# Recognition of dTDP-4-dehydrorhamnose 3,5-epimerase by a minibinder

The target was dTDP-4-dehydrorhamnose 3,5-epimerase, an enzyme of rhamnose biosynthesis, and the binder was a 72-residue miniprotein.

Target sequence: MQNFPEFKKGKIHDVAVRPLTKFLDERGWLAELFRSDETDAATMPAMAYLSMTQPGVARGPHEHVDQTDWFCFIGPSNFKVYLWDARPTSATFGVKQTIYAGIDAPLAMIVPPGVVHAYKNVGGENGIVFNAPNRLYAGEGKKSPVDEIRHEEVEGSPFTLD

Starting binder: NDDEGVLRTMFLIIEDPDTDDDDVFTATYIRRGDTLTVTLPDGRVVQVRLTPDGAEVEYEGRTLPATVLRNR

A model of the two together, with the target as the first chain:
Amino acid sequence: MQNFPEFKKGKIHDVAVRPLTKFLDERGWLAELFRSDETDAATMPAMAYLSMTQPGVARGPHEHVDQTDWFCFIGPSNFKVYLWDARPTSATFGVKQTIYAGIDAPLAMIVPPGVVHAYKNVGGENGIVFNAPNRLYAGEGKKSPVDEIRHEEVEGSPFTLD
Amino acid sequence: NDDEGVLRTMFLIIEDPDTDDDDVFTATYIRRGDTLTVTLPDGRVVQVRLTPDGAEVEYEGRTLPATVLRNR
């Protein structure tokens, strides 16, 4: 196991958290998840996917070597998001941050490589999470190894949710 | 205040001072000033006080930090 420090609560450098705005009318609402004219070229999404997570279930902890994630939480349900800064050169190395996001707090989170992340459905219904990473899953034509480090498969992992 | 006196739904997070294992509830509330009267799913009623930096809740005989999410 790598020698990580005891994680301390705080705010992690370079993790962007931005509100998702719902534009309401008589039919309901819509929300923009990103715009290319508001997105740095380095973080521009290359693909997008949705995942469904049942109540009480978590996904992660995961991190990427080269991939930036663009998570959007807008419902259904609410999620507890867990972030650990595992970048040895970061000013916030060894910081753990938790954020609640979902139908009651619509948020986008832009998570850089080396920040370990997990999210747990803490509501009473199935939850949906959108992600628009800046790399293709398994590369062009799905011919490359997947850029994902799965810490939940590592015994004694220091990245514990609660 | 656009929710003063009106029954609304919110997500209440009550922080555990000893762990990261919070108590969380989808609940209804009525706001009067800086006070939310919150009805939990099991029928218990708790008082939440809004502060400039967050919220506090009277919960199970203790005053605990809370987070109130109301942005549906």
């Amino acid at each position: 196991m790598q020698n990580f420090p005891e994680f301390k609560k705080g705010k992690i450098h370079d993790v962007a958290v931005r509100p998702l705005t719902k534009f309401l009318d008589e039919r309901g609402w819509l929300a923009e998840l990103f715009r290319s004219d508001e997105t740095d070229a380095a973080t521009m999404p290359a693909m997008a996917y949705l995942s469904m997570t049942q109540p009480g279930v978590a996904r992660g902890p995961h991190e990427h070597v080269d991939q930036t994630d663009w998570f959007c939480f807008i419902g259904p349900s609410n999620f507890k998001v867990y972030l650990w800064d595992a970048r040895p050169t970061s000013a916030t190395f060894g910081v753990k941050q938790t954020i609640y996001a979902g139908i009651d707090a619509p948020l986008a989170m832009i998570v850089p490589p080396g920040v370990v992340h997990a999210y747990k459905n803490v509501g009473g219904e199935n939850g949906i999470v959108f992600n628009a990473p800046n790399r293709l899953y398994a590369g062009e034509g799905k011919k490359s190894p997947v850029d994902e480090i799965r810490h939940e498969e590592v015994e004694g992992s220091p990245f514990t949710l609660d | 205040n656009d929710d003063e006196g009106v029954l609304r739904t919110m997500f209440l997070i009550i922080e555990d001072p000893d762990t990261d294992d919070d108590d969380v509830f989808t609940a209804t509330y009525i706001r009067r000033g800086d006070t939310l009267t919150v009805t939990l799913p099991d029928g218990r009623v708790v008082q939440v006080r809004l502060t400039p930096d967050g919220a506090e809740v009277e919960y199970e005989g203790r005053t605990l930090p809370a987070t109130v999410l109301r942005n549906r």

The target's site combined strand residues N78, K80, K96, T98 and Y100 with loop residues including K9, I103, D104, A105, V122, G123 and D162. Each design was compared with the reference, the best design up to that point. All structures and binding effects were computed, and would need to be confirmed by experiment.

## 1. L69->W

L69->W reduced predicted binding. The leucine, on the binder's sixth strand, had rested against target D104 and A105. With tryptophan, no reliable binding mode emerged, suggesting that the indole was too bulky for this loop.

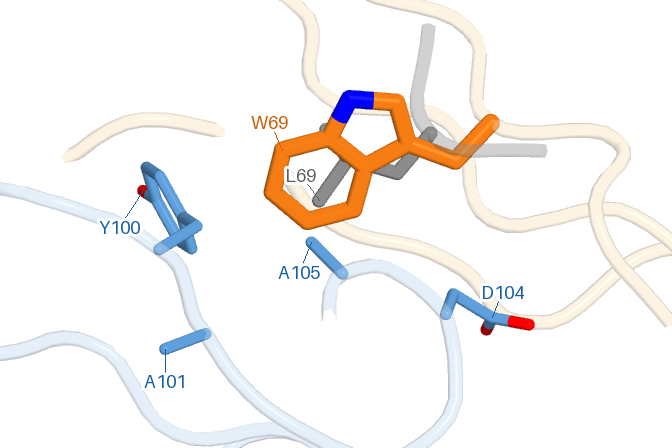
L69->W near target Y100, D104 and A105, with the old side chain gray, the new one orange and target residues blue. Only one of the repeated predictions is pictured each time, with dashes for its possible hydrogen bonds; the text follows the consensus of the predictions, so the two can differ.

## 2. R72->Y

The predicted effect of R72->Y was strongly negative. The binder's terminal arginine had lain against target I103 and D104 and formed a salt bridge with D104. A neutral tyrosine could not supply that charge pairing, which may explain why the complex became uncertain.

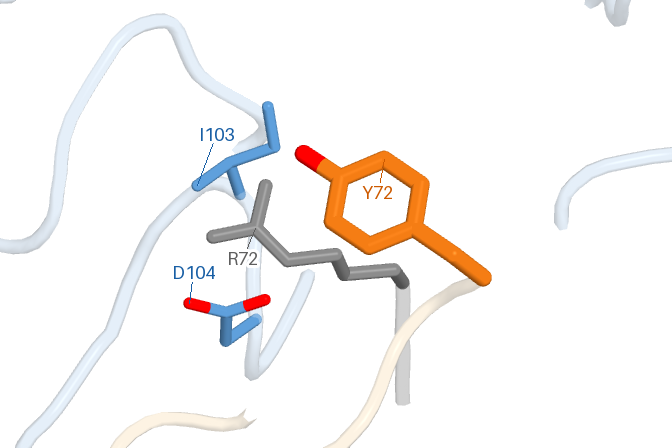
R72->Y beside target I103 and D104.

## 3. L69->R

L69->R ranked far lower, with no dependable placement of the binder. Arginine might have paired with target D104, but the leucine's compact, nonpolar contact apparently mattered more.

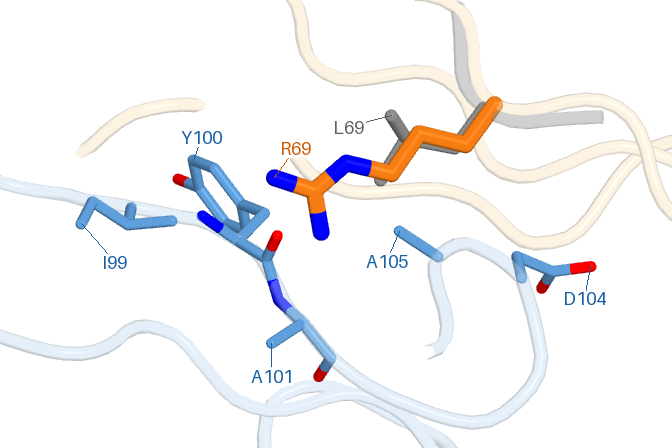
L69->R overlaid on the earlier pose, near target Y100, D104 and A105.

## 4. D22->P

D22->P was predicted to be very harmful. This binder loop aspartate had made a salt bridge to target K80 and a hydrogen bond to Y100. Proline can form neither and also constrains the backbone, so either effect could have left the pose unresolved.

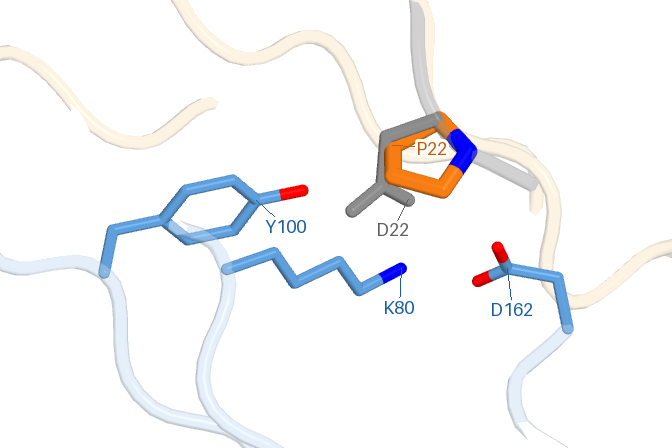
D22->P overlaid on the earlier pose, with target K80, Y100 and D162.

## 5. F11->Y/V24->I

Predicted affinity decreased sharply with F11->Y/V24->I. On the binder's first strand, F11 had fitted against target N78, Y100, D104 and V122, while V24, on the second, touched Y100. Both side chains grew and no convincing complex formed, but this design alone could not apportion the loss.

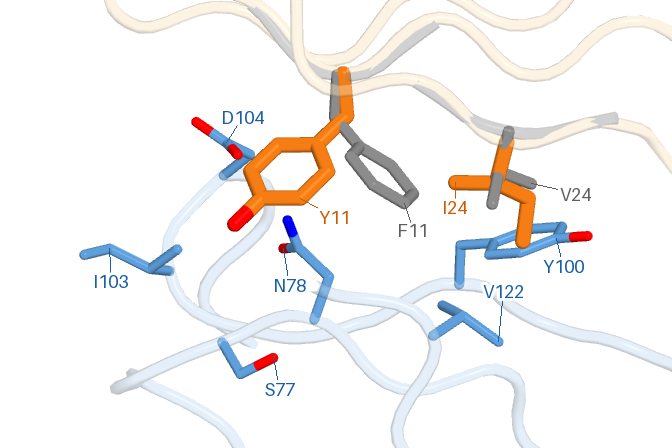
F11->Y/V24->I overlaid on the earlier pose, with target N78, Y100, D104 and V122.

## 6. I13->V

I13->V improved predicted binding and became the reference. The valine, on the binder's first strand, kept isoleucine's contact with target Y100, and binder L69 now reached that ring too. Removing a methyl group may have let the neighbouring side chains settle more closely around the tyrosine.

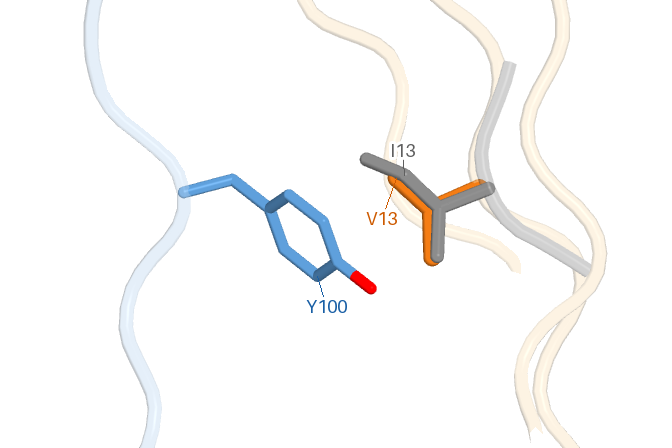
I13->V beside target Y100.

## 7. M10->I/P17->Q

M10->I/P17->Q ranked much lower. Binder M10, on the first strand, had only grazed target D104, and P17, in a loop, had no lasting target contact. The contacts therefore did not explain why the pose became unreliable, though a change in the binder's own conformation was possible.

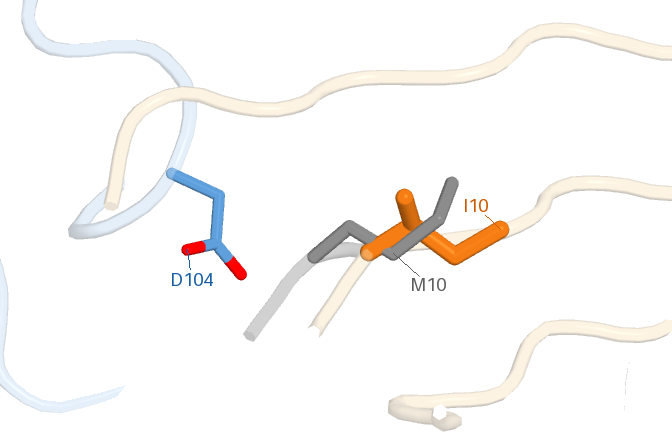
M10->I near target D104.

## 8. D20->W

D20->W greatly increased predicted affinity and was carried forward. The binder's loop aspartate had formed salt bridges with target K9 and K96. Tryptophan instead lay against K9, K96, T98 and D162, keeping the backbone hydrogen bond to K80, and binder D21 gained contact with D162.

Lysines have long hydrocarbon stems beneath their charged tips. Covering these with a broad ring was probably worth more than ion pairs that must compete with water.

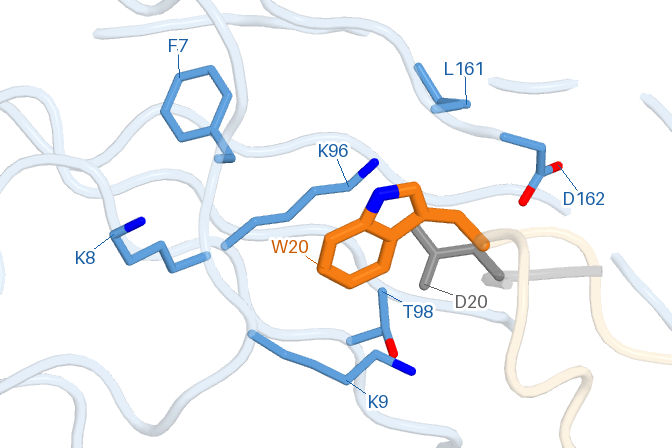
D20->W among target K9, K96, T98 and D162.

## 9. T9->H/T26->N

The predicted effect of T9->H/T26->N was positive, and the pair entered the reference. Neither threonine, on the binder's first and second strands, had engaged the target consistently. H9 now hydrogen-bonded to target D104 and N26 to the backbone of G123, while binder R72 gained packing against D104. Longer polar side chains seemed to reach partners that threonine could not, although their separate contributions were unresolved.

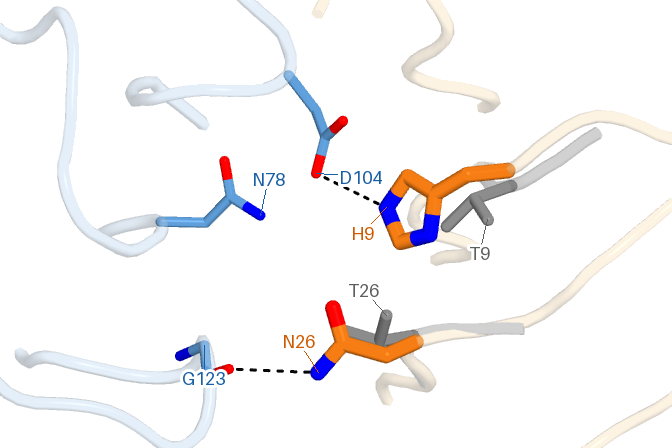
T9->H/T26->N with target N78, D104 and G123.

## 10. F11->V

F11->V was predicted to be harmful. The binder's phenylalanine had spanned target N78, Y100, D104, V122 and G123, whereas valine reached only D104. Binder D21 also lost its packing on target D162, and L69 on A105, suggesting that an underfilled centre loosened the wider interface.

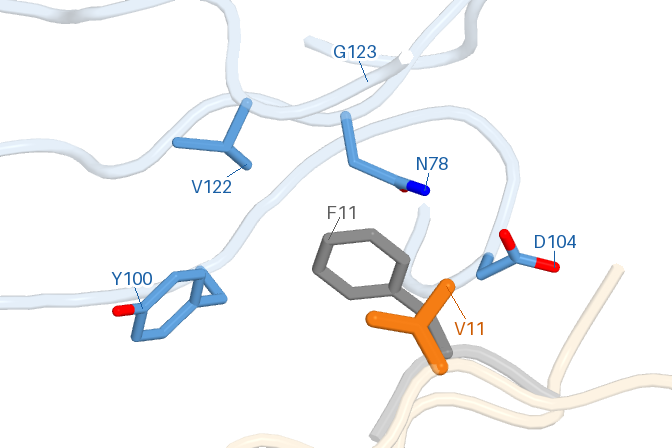
F11->V with target N78, Y100, D104, V122 and G123.

## 11. F11->L

With F11->L, predicted binding was essentially unchanged, and the reference kept phenylalanine. Leucine retained only target N78 and Y100, and binder H9 lost its hydrogen bond to D104. New contacts may have compensated: binder V24 met target V122, and N26 hydrogen-bonded to the V122 backbone.

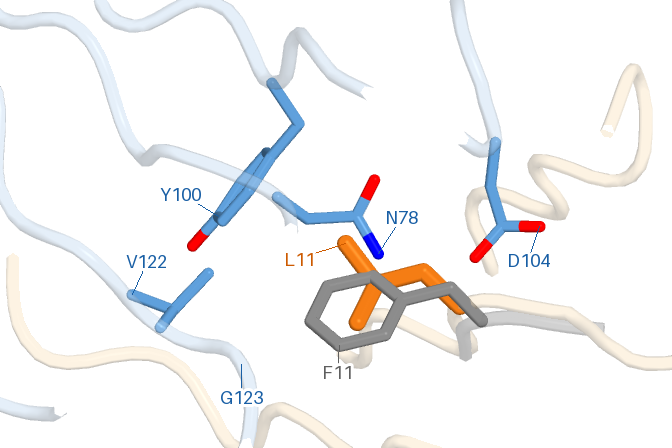
F11->L with target N78, Y100, D104, V122 and G123.

## 12. V24->I

V24->I alone markedly reduced predicted binding. Isoleucine kept the contact with target Y100 and added V122, while binder D16 gained a backbone hydrogen bond to target K9 and W20 touched K8. These gains did not account for the loss. The extra methyl group may have shifted the binder into a poorer fit.

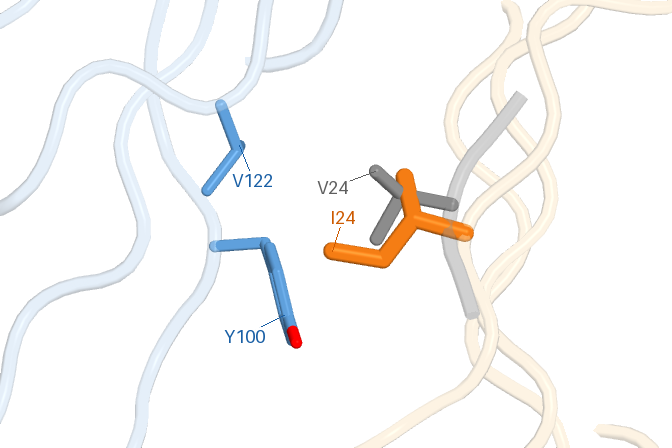
V24->I beside target Y100 and V122.

## 13. F11->Y

F11->Y by itself ranked far lower and gave no trustworthy pose. Its added hydroxyl may have crowded the space around target N78, Y100 and V122, or been buried without a partner. Each edit of design 5 had now been predicted to be harmful separately.

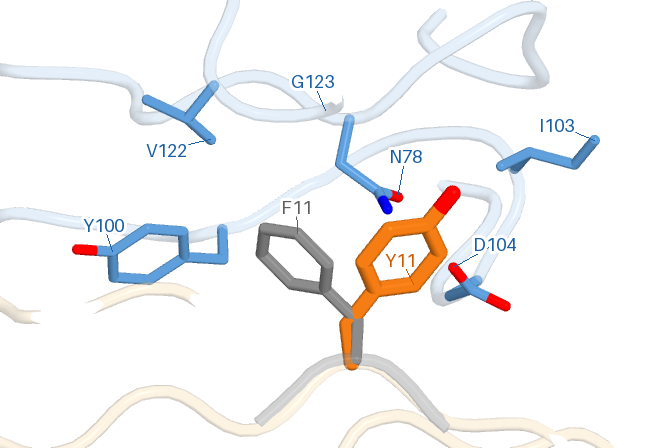
F11->Y overlaid on the earlier pose, with target N78, Y100, D104 and V122.

## 14. L69->A

Predicted affinity decreased steeply with L69->A. In the reference, the binder's leucine bridged target Y100, D104 and A105. Alanine was presumably too short to do so, and the binder's position became uncertain.

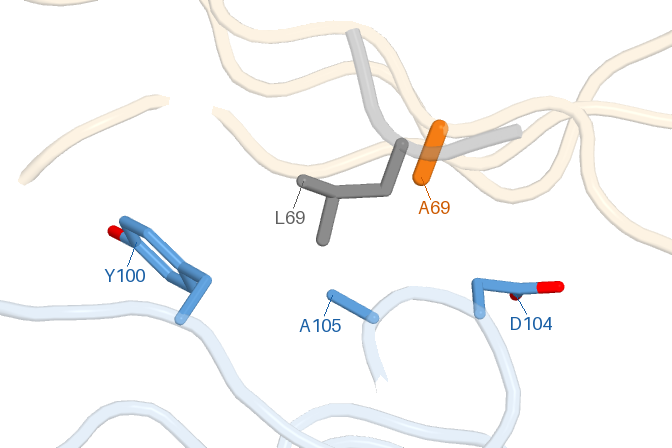
L69->A near target Y100, D104 and A105.

## 15. L69->I

L69->I also had a strongly negative predicted effect, with no well-defined complex. Isoleucine matches leucine in size and nonpolar character but branches nearer the backbone. The fit against target Y100, D104 and A105 thus appeared to depend on shape as well.

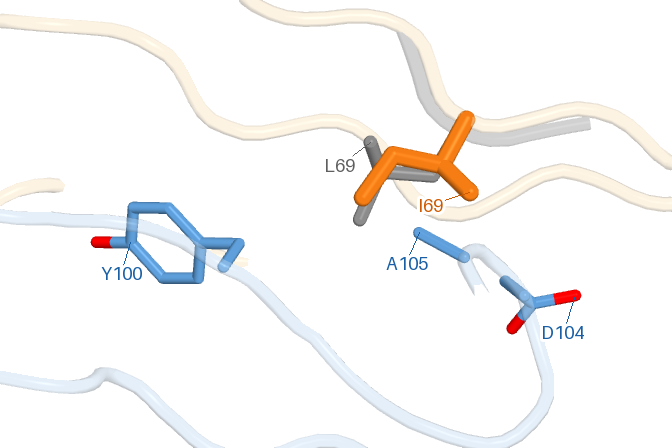
L69->I overlaid on the earlier pose, with target Y100, D104 and A105.

## 16. H9->Y

H9->Y ranked lower. The binder's histidine had hydrogen-bonded to target D104, but tyrosine found no stable partner, and binder R72 lost contact with target I103. The longer ring probably placed its polar group poorly for the aspartate.

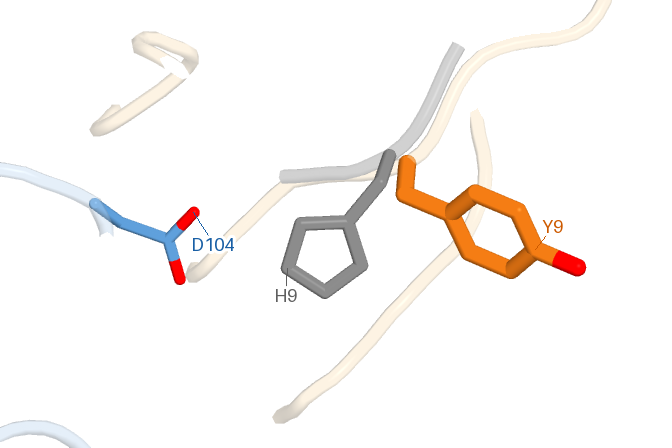
H9->Y beside target D104.

## 17. W20->D

The reversal W20->D greatly reduced predicted binding. Aspartate touched only target D162, giving up the packing on K9, K96 and T98 and the backbone bond to K80. Binder D21 lost its packing on D162, and the original salt bridges did not return. This supported the inference that the site preferred broad coverage to a negative charge.

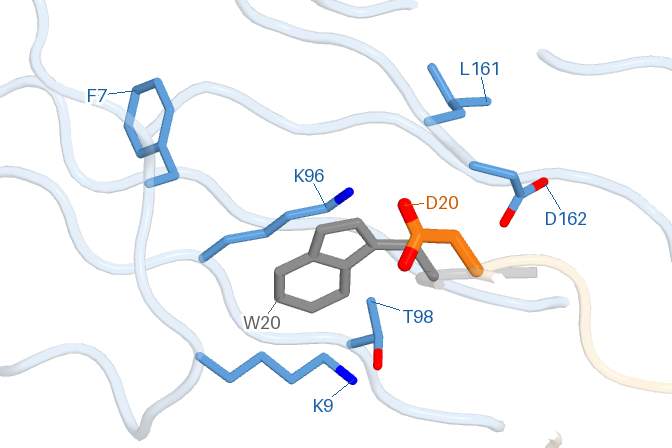
W20->D among target K9, K96, T98 and D162.

## 18. F11->S/D22->N

F11->S/D22->N was predicted to be severely harmful, and the pose could not be established. Serine removed the binder's central ring, while asparagine removed the charge that had paired with target K80. Both losses were plausible causes, but neither edit was tested alone.

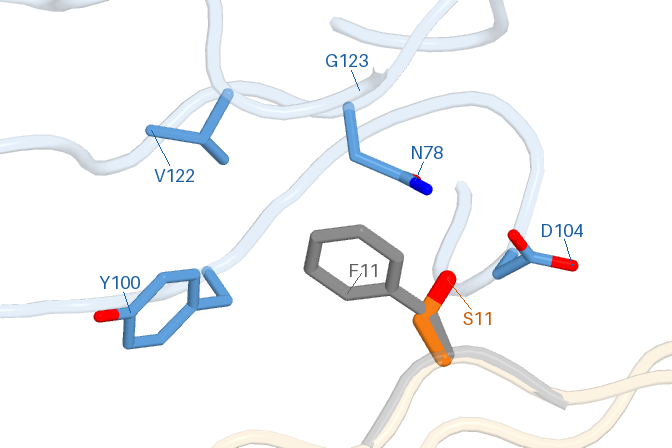
F11->S overlaid on the earlier pose, with target N78, Y100, D104 and V122.

## 19. L69->S

L69->S ranked far lower and yielded no credible binding mode. Small and polar, serine was unlikely to replace the binder leucine's packing against target Y100, D104 and A105.

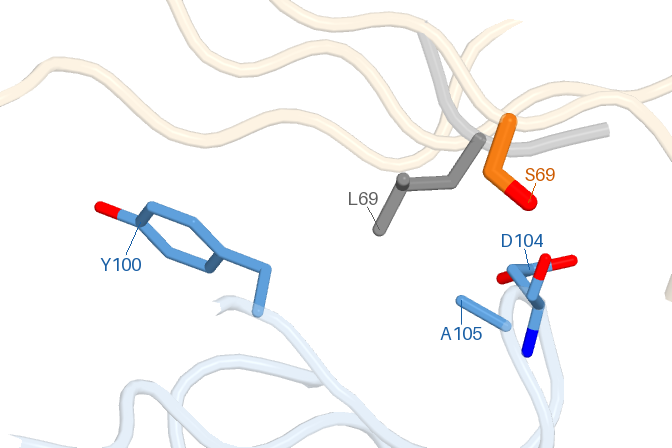
L69->S overlaid on the earlier pose, with target Y100, D104 and A105.

## What the target favored

The best overall was design 9, carrying T9->H/I13->V/D20->W/T26->N. It ranked far above the start, and its interface was predicted with confidence.

Final binder: NDDEGVLRHMFLVIEDPDTWDDDVFNATYIRRGDTLTVTLPDGRVVQVRLTPDGAEVEYEGRTLPATVLRNR

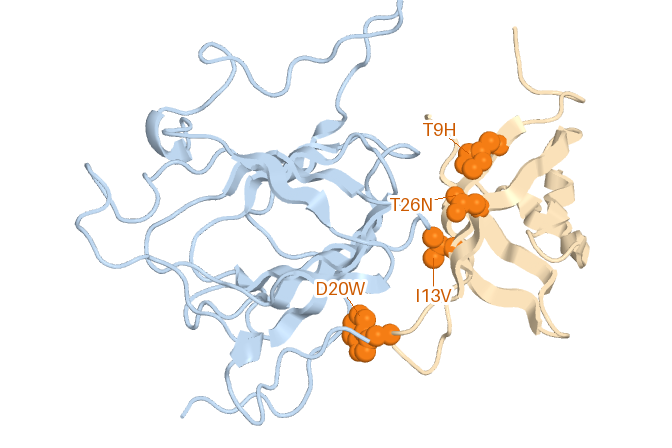
The final complex, with the target pale blue, the binder pale orange and side chains changed from the start as orange spheres.

The predictions favored a closely fitted nonpolar cluster around target Y100: phenylalanine or leucine at binder position 11, valines at 13 and 24, and leucine at 69. Over target K9, K96 and T98, they preferred tryptophan to aspartate at binder position 20.

Polar contacts framed this cluster. Binder H9, R72 and the N71 backbone engaged target D104, binder D22 paired with target K80 and Y100, and binder N26 reached the backbone of target G123. The predictions supported keeping these, although N71 was never varied and N26 never tested alone.

The edits to avoid were tyrosine or valine at binder position 11, isoleucine at 13 or 24, tyrosine at 9 or 72, proline at 22, the M10->I/P17->Q pair and every replacement tried at 69. Around target Y100, even one added methyl or hydroxyl group could carry a large predicted cost.